# A two-helix minibinder against dTDP-4-dehydrorhamnose 3,5-epimerase

The target is dTDP-4-dehydrorhamnose 3,5-epimerase, a bacterial enzyme of rhamnose biosynthesis. The site consists mostly of loops, bordered by a strand and a helix.

Target sequence: MQVTALEIPGLVLFSQAQHHDHRGYFAETFRRNEFVTACGDVALVQDNVSWSQQGVLRGLHFQHRQPQGKLVQVLNGQVFDVAVDLRPDSACFGQHIGMRLTPGQSLWLPPGFAHGFYTLSDEAVVAYKCSAYFAPDDQYSIRFDDPTLAIDWPWLPDPFDPNQQLLIISDNDAKAPRLSELGLFS

Starting binder, 63 residues: SEEEKKRKLRENKKTFFKQMDKLIEEYDRAKAEGKREEAKEAKRRQKELIRKFRERQAEIFSS

Folding the sequences together gives this model.
């Protein structure tokens, strides 16, 4: 297992071997002793999974009073994964990392980050382990095209309209406030 | 001190969001009215403000 600290403090990329044969592959997806060494003794209390078709964007999501650390993994497919630093006292507040995430990789977002992704492959299965339970009264979204964050999403072309980008997004995420409109950070 | 750094970081964010909100409103208005050059200038100012904000955050953190 290879462990890489990313440019924004606290973001950690894990790279794990996949053992292929004629049936498919086998891989470890989580090893607690290596996680604790890199990220600290964080309890991971809830696991979630999503299935998404190509062009689906989910995010940007976070909890504010009950912040979640997330160990994000792609079990199948490929996504452009985004982590945004929203920690109140961070020198990197409002900065983001975006990267292609594929099977055999896990990205740790410590508490205080917002998370989202855009599905590049025909489909993707994304799983993540959370350090805090889902709290519906503390769930917030930031608009994916927020001008402050200025995320450069790798938009795919819409196969049915060449003048449009392929974007499949929930109403909630599409209508999410801009970062400045949340009133949580000033 | 650590408390002084935290205070400066919070004040810089407060100033940044106040200024950024105005530039976002200028951009939205210019786009809605079809004023392409005003929209471009508002967007340029947004990018410059973000750059200055990040520089100030780094200065405070390293002080």
């Amino acid at each position: 297992m290879q462990v890489t600290a990313l440019e924004i403090p606290g973001l950690v990329l894990f790279s794990q071997a996949q053992h292929h044969d004629h049936r498919g592959y086998f891989a470890e997806t989580f090893r607690r002793n290596e996680f604790v060494t890199a990220c600290g003794d964080v309890a991971l209390v809830q696991d979630n999974v999503s299935w998404s078709q190509q062009g689906v964007l989910r995010g940007l999501h976070f909890q504010h009073r009950q912040p979640q650390g997330k160990l994000v993994q792609v079990l199948n497919g490929q996504v452009f994964d985004v982590a945004v630093d929203l920690r109140p006292d961070s020198a990197c507040f409002g900065q983001h990392i975006g990267m292609r995430l594929t099977p055999g990789q896990s990205l740790w977002l410590p508490p205080g980050f917002a998370h989202g992704f855009y599905t590049l492959s025909d489909e993707a299965v994304v799983a993540y382990k959370c350090s805090a339970y889902f709290a519906p009264d503390d769930q917030y979204s930031i608009r994916f095209d927020d001008p402050t964050l200025a995320i450069d999403w790798p938009w795919l072309p819409d196969p049915f309209d060449p003048n449009q980008q392929l974007l499949i997004i929930s109403d909630n995420d599409a209508k999410a406030p801009r970062l400045s409109e949340l009133g949580l950070f000033s | 001190s650590e408390e002084e750094k935290k205070r400066k970081l919070r004040e810089n964010k407060k100033t940044f969001f106040k200024q950024m909100d105005k530039l976002i409103e200028e951009y939205d208005r210019a786009k809605a009215e079809g004023k392409r050059e005003e929209a471009k200038e508002a967007k340029r100012r947004q990018k410059e403000l973000i750059r200055k904000f990040r520089e100030r955050q780094a200065e405070i953190f390293s002080s």

On the target, the site takes in Pro88 to His96, Pro147 to Ala150, Arg178 to Ser180, and Phe185, so any residue numbered 63 or below is the binder's. Binder helix 1 supplies most of the contacts, with helix 2 alongside. All structures and binding changes here are computed by a model, not measured. Each round is built on the running best and compared with it.

## The Asp89 loop and the Phe93 patch

Round 1 makes the swaps Leu9Met and Phe61Met, at residues that pack on target Asp89 and Ala91, respectively. The variant is predicted to bind much more weakly. No reliable pose emerges; perhaps flexible methionines brace this loop less well.

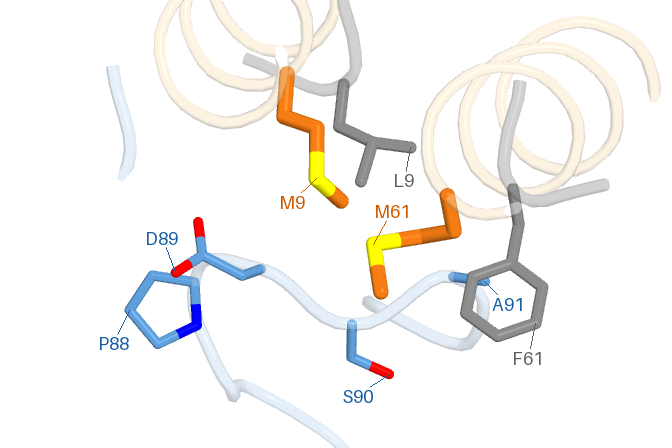
Leu9Met and Phe61Met beside target Pro88 to Ala91, with old side chains gray, new ones orange and target residues blue. The close-ups each come from a single predicted structure, whose polar contacts are dashed; only those that persist from model to model count as bonds in the text.

Round 2 pairs Phe16Thr with Phe17Tyr. Phe16 rests on target Thr148, and Phe17 on Phe93, Leu179 and Ser180. The pair underperforms badly in silico, and its placement is uncertain. Losing one ring could cost packing, as could adding a hydroxyl to the other in largely nonpolar surroundings.

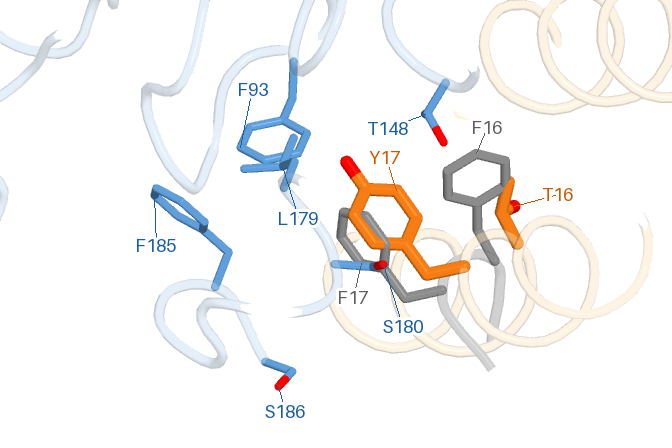
Phe16Thr and Phe17Tyr with target Phe93, Thr148, Leu179, Ser180 and Phe185.

In round 3 the swaps are Lys47Met and Gln57Asn. Lys47 has no steady partner, while Gln57 hydrogen-bonds to the target's Ser90 backbone and packs on Ala91. This is a better predicted binder and becomes the running best. Met47 grazes Ala150, and Asn57 keeps Ala91 but gives up the Ser90 bond. Elsewhere, Lys13 gains target Phe185 and Leu9 loosens from Asp89. The helices may seat better, though neither swap can be credited alone.

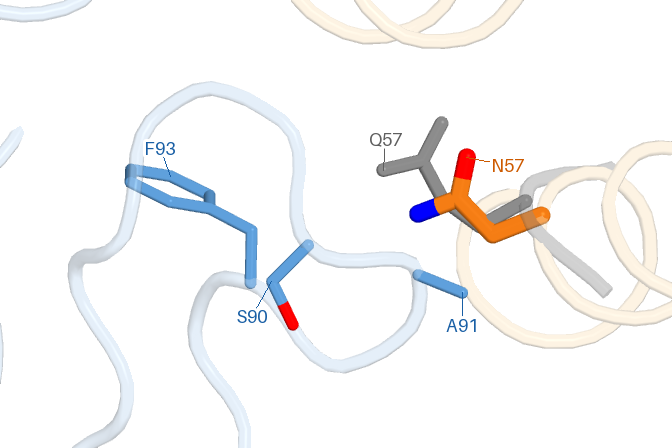
Gln57Asn beside target Ser90, Ala91 and Phe93.

Round 4 tries Phe53Tyr and Asn57Lys, where the old residues lie against target Phe93 and Ala91, respectively. Predicted binding is far weaker. The model cannot place the binder with confidence, and an added hydroxyl or a longer, charged chain may fit poorly here.

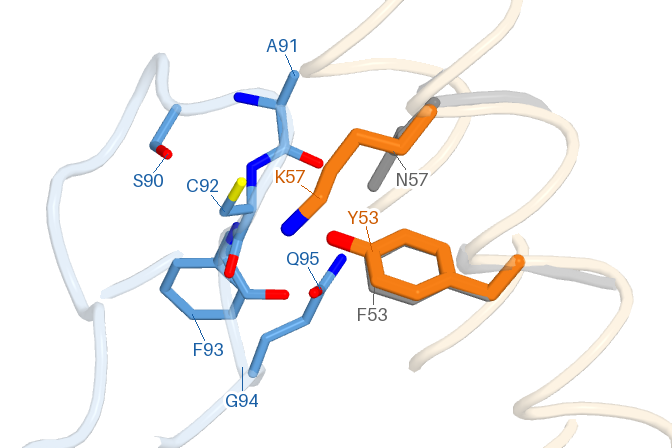
Phe53Tyr and Asn57Lys, laid onto the earlier design's pose, with target Ser90 to Gln95.

Round 5 is Lys13Gln alone. The lysine hydrogen-bonds to the target's Pro88 backbone and packs on Phe93 and Phe185. The result is a much poorer predicted binder, with no dependable pose. Shorter, neutral glutamine probably cannot both span the rings and reach the backbone carbonyl.

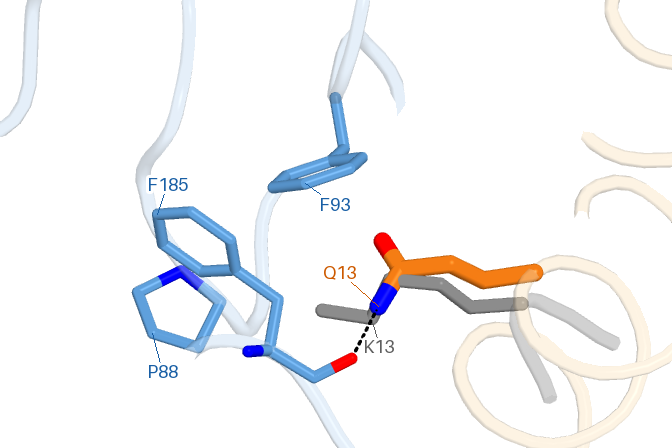
Lys13Gln with target Pro88, Phe93 and Phe185.

## Around Thr148 and Gln95

Round 6 combines Ile50Leu and Arg54Met on helix 2, where Ile50 packs on target Thr148 and Arg54 on Gln95. The design underperforms by a wide margin in silico. Without a trustworthy pose, altered branching and lost charge both remain possible causes.

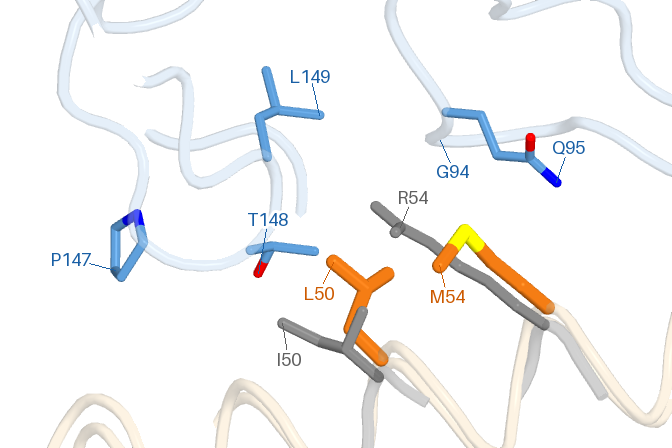
Ile50Leu and Arg54Met near target Gly94, Gln95 and Pro147 to Leu149.

Round 7 introduces Phe16Trp, enlarging the ring that rests on target Thr148. It is predicted to bind much more tightly and takes over as the running best. Trp16 keeps Thr148 and also reaches Phe93 and Gly94, so the indole probably fills space between the two target loops, helped by glycine's lack of a side chain. Met20 gains Thr148 as Ile50 loses its packing there. Asp21 replaces Asp28 in the salt bridge to target Arg178, and the bridge from Arg10 to Asp89 drops out of this model.

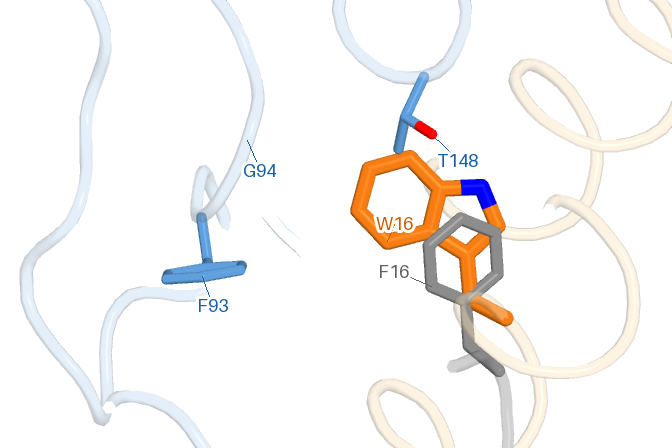
Phe16Trp with target Phe93, Gly94 and Thr148.

## Between Pro88 and Phe185

Round 8 brings Lys13Arg and Ala42Val. Lys13 bonds to the target's Pro88 backbone and lies on Phe93 and Phe185, while Ala42 has no steady target contact. The variant outperforms in silico, and both swaps enter the running best. Arg13 keeps the lysine's contacts and adds a hydrogen bond to the Phe185 backbone, whereas Val42 stays clear of the target. A guanidinium group can donate bonds in several directions, which makes it the likelier contributor.

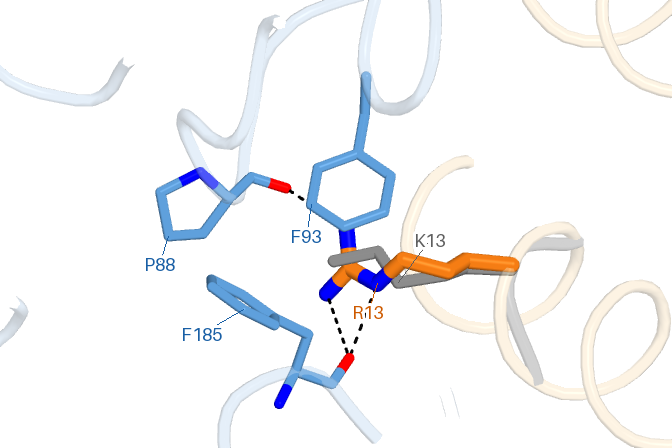
Lys13Arg with target Pro88, Phe93 and Phe185.

Round 9 tests Leu9Ile with Arg13Gln. Leu9 only brushes target Asp89 to Ala91, while Arg13 links the Pro88 and Phe185 backbones. The pair is predicted to bind far more weakly. No convincing pose is found, echoing the earlier glutamine at position 13.

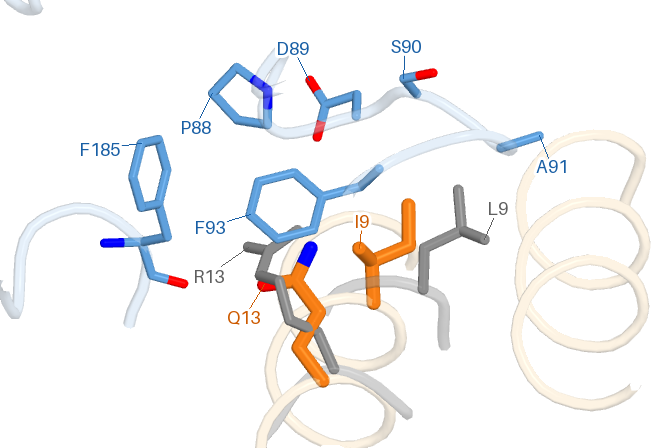
Leu9Ile and Arg13Gln with target Pro88 to Ala91, Phe93 and Phe185.

Round 10 makes Arg10Lys and Arg13Met. In the running best, Arg10 again forms a salt bridge with target Asp89, and Arg13 has its backbone bonds and ring packing. A much poorer predicted binder results. The pose shifts and Lys10 finds no steady partner. Met13 still lies on Phe93 and Phe185 but cannot donate side-chain hydrogen bonds, suggesting that packing alone does not make up for these lost polar contacts.

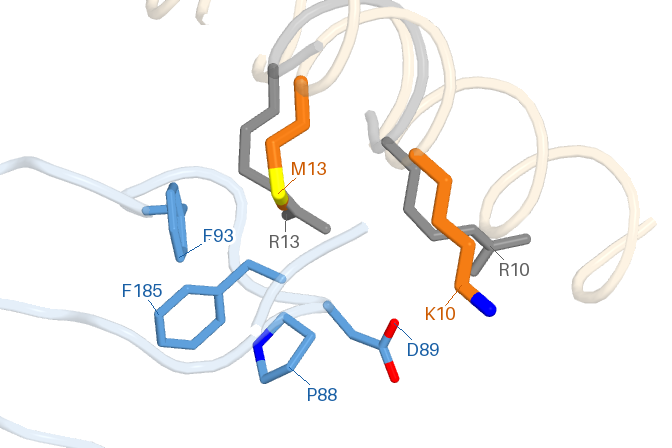
Arg10Lys and Arg13Met with target Pro88, Asp89, Phe93 and Phe185.

## The rim at Pro147

Round 11 joins Leu9Ile to Ile24Val. Leu9 lightly touches the target's Asp89 loop, and Ile24 packs on Pro147 and Arg178. This design underperforms in silico. Val24 keeps both partners, Ile9 skims Pro88 and Asp89, and Phe61 gains Ser90. The contacts do not explain the loss, though valine offers less nonpolar surface.

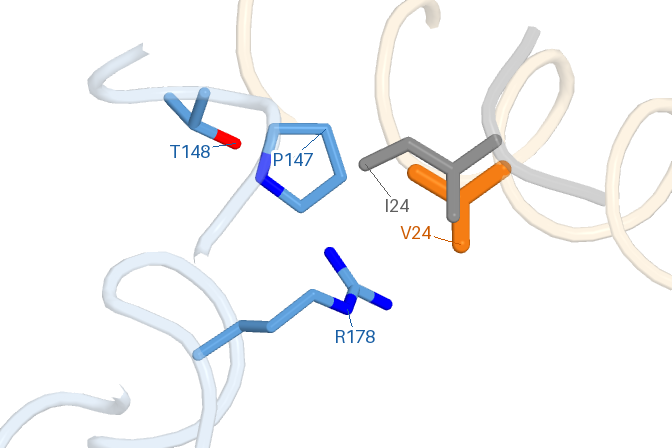
Ile24Val with target Pro147, Thr148 and Arg178.

Round 12 changes a residue that just reaches target Pro147, with Lys43Arg. Predicted binding is essentially unchanged, so the running best keeps its lysine. Arg43 packs on Pro147 and bonds to its backbone, while Arg13 gains packing on Pro88 and Ile50 on Thr148. At an exposed edge, a new hydrogen bond may merely replace one to water.

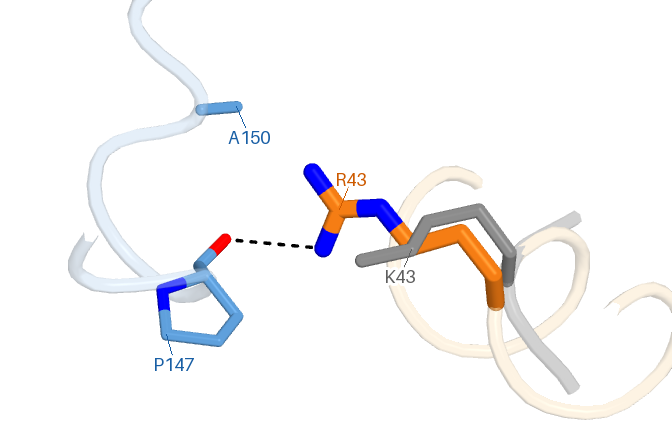
Lys43Arg beside target Pro147 and Ala150.

## Phe93 and its surroundings

Round 13 applies Arg13Leu and Trp16Glu. Both old residues pack on target Phe93, with Arg13 also bonding to Pro88 and Phe185, and Trp16 covering Gly94 and Thr148. The variant is predicted to bind much more weakly and has no credible pose. Leucine cannot make the bonds, and glutamate would put a charge where the indole packed.

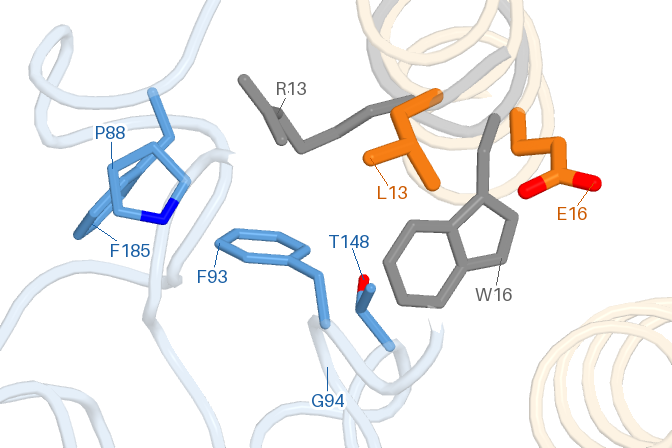
Arg13Leu and Trp16Glu, laid onto the earlier design's pose, with target Pro88, Phe93, Gly94, Thr148 and Phe185.

Round 14 uses Lys43Gly and Arg54Ile, at residues that graze target Pro147 and pack on Gln95, respectively. It yields a poorer predicted binder. Ile54 still meets Gln95, while Gly43 loses steady contact. Glycine may destabilize helix 2, or isoleucine may suit a polar neighbor less well.

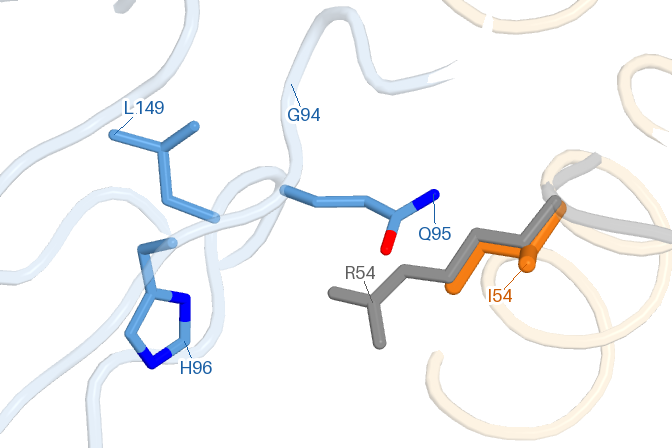
Arg54Ile with target Gly94 to His96 and Leu149.

Round 15 couples Arg13Phe with Ile50Thr. Arg13 spans target Pro88, Phe93 and Phe185, and Ile50 sits loosely by Pro147, Thr148 and Ala150. In silico the variant underperforms heavily. Its placement is unresolved, but a phenyl ring could not supply arginine's hydrogen bonds, and threonine tends to weaken helices.

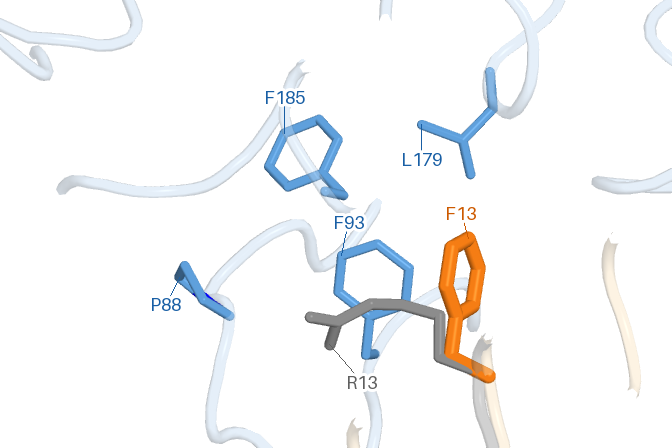
Arg13Phe, laid onto the earlier design's pose, with target Pro88, Phe93, Leu179 and Phe185.

Round 16 is the single swap Arg13Lys, at the residue bonding to the target's Pro88 and Phe185 backbones. The design is predicted to bind more weakly. Lysine retains the Pro88 bond and the ring packing but loses the Phe185 bond. With Val42 still present, this isolates arginine's advantage and points to that bond as the likely reason.

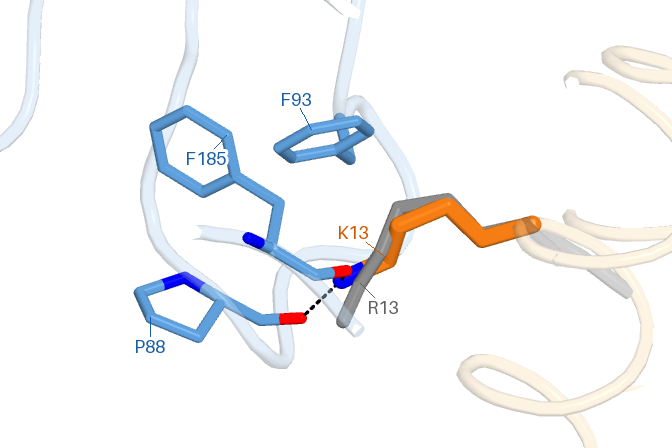
Arg13Lys with target Pro88, Phe93 and Phe185.

Round 17 makes Arg13Gly and Phe17Tyr. Both old residues pack on target Phe93 and Phe185; Arg13 adds its backbone bonds, and Phe17 reaches Leu179 and Ser180. This is a far poorer predicted binder, without a well-defined pose. Removing the arginine side chain could be reason enough, so the tyrosine's own effect remains unknown.

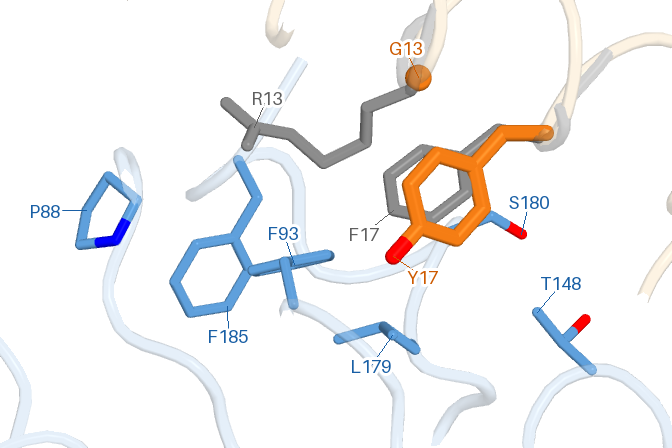
Arg13Gly and Phe17Tyr, laid onto the earlier design's pose, with target Pro88, Phe93, Thr148, Leu179, Ser180 and Phe185.

## The whole interface

The best design overall comes from round 8 and carries Lys13Arg, Phe16Trp, Ala42Val, Lys47Met and Gln57Asn. It is predicted to bind much more tightly than the start, with a confidently modelled interface.

Its sequence: SEEEKKRKLRENRKTWFKQMDKLIEEYDRAKAEGKREEAKEVKRRQMELIRKFRERNAEIFSS

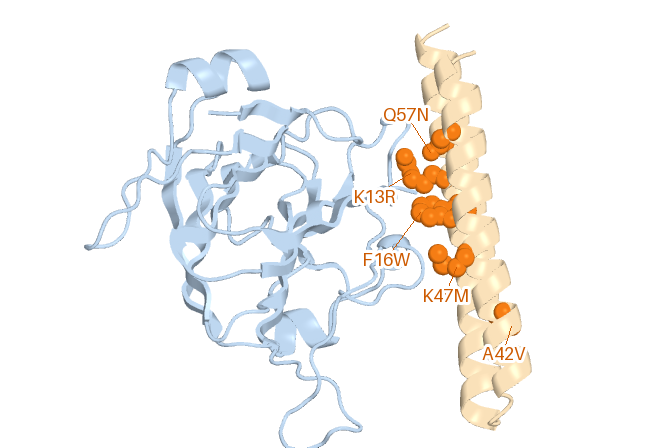
The final complex, with the target pale blue, the binder pale orange and side chains that differ from the start as orange spheres.

The predictions favor a helix 1 face built around target Phe93. Position 13 needs a long, positively charged hydrogen-bond donor, preferably arginine, that reaches the Pro88 and Phe185 backbones. Position 16 does best with tryptophan spanning Phe93, Gly94 and Thr148, while Phe17 covers Phe93, Leu179 and Phe185.

Around this core, the favored design has nonpolar Met20 and Ile24 on the target's Pro147 loop, with Arg10 and Asp21 pairing with target Asp89 and Arg178. Helix 2 adds Met47 on Ala150, Arg54 on Gln95, and Asn57 and Phe61 on Ala91, though none was tested singly.

The models argue against neutral residues at 13 and, on evidence from paired swaps only, against small or charged residues at 16, tyrosine at 17 and loss of Arg54. Extra contacts from position 43 at the rim bring no predicted gain.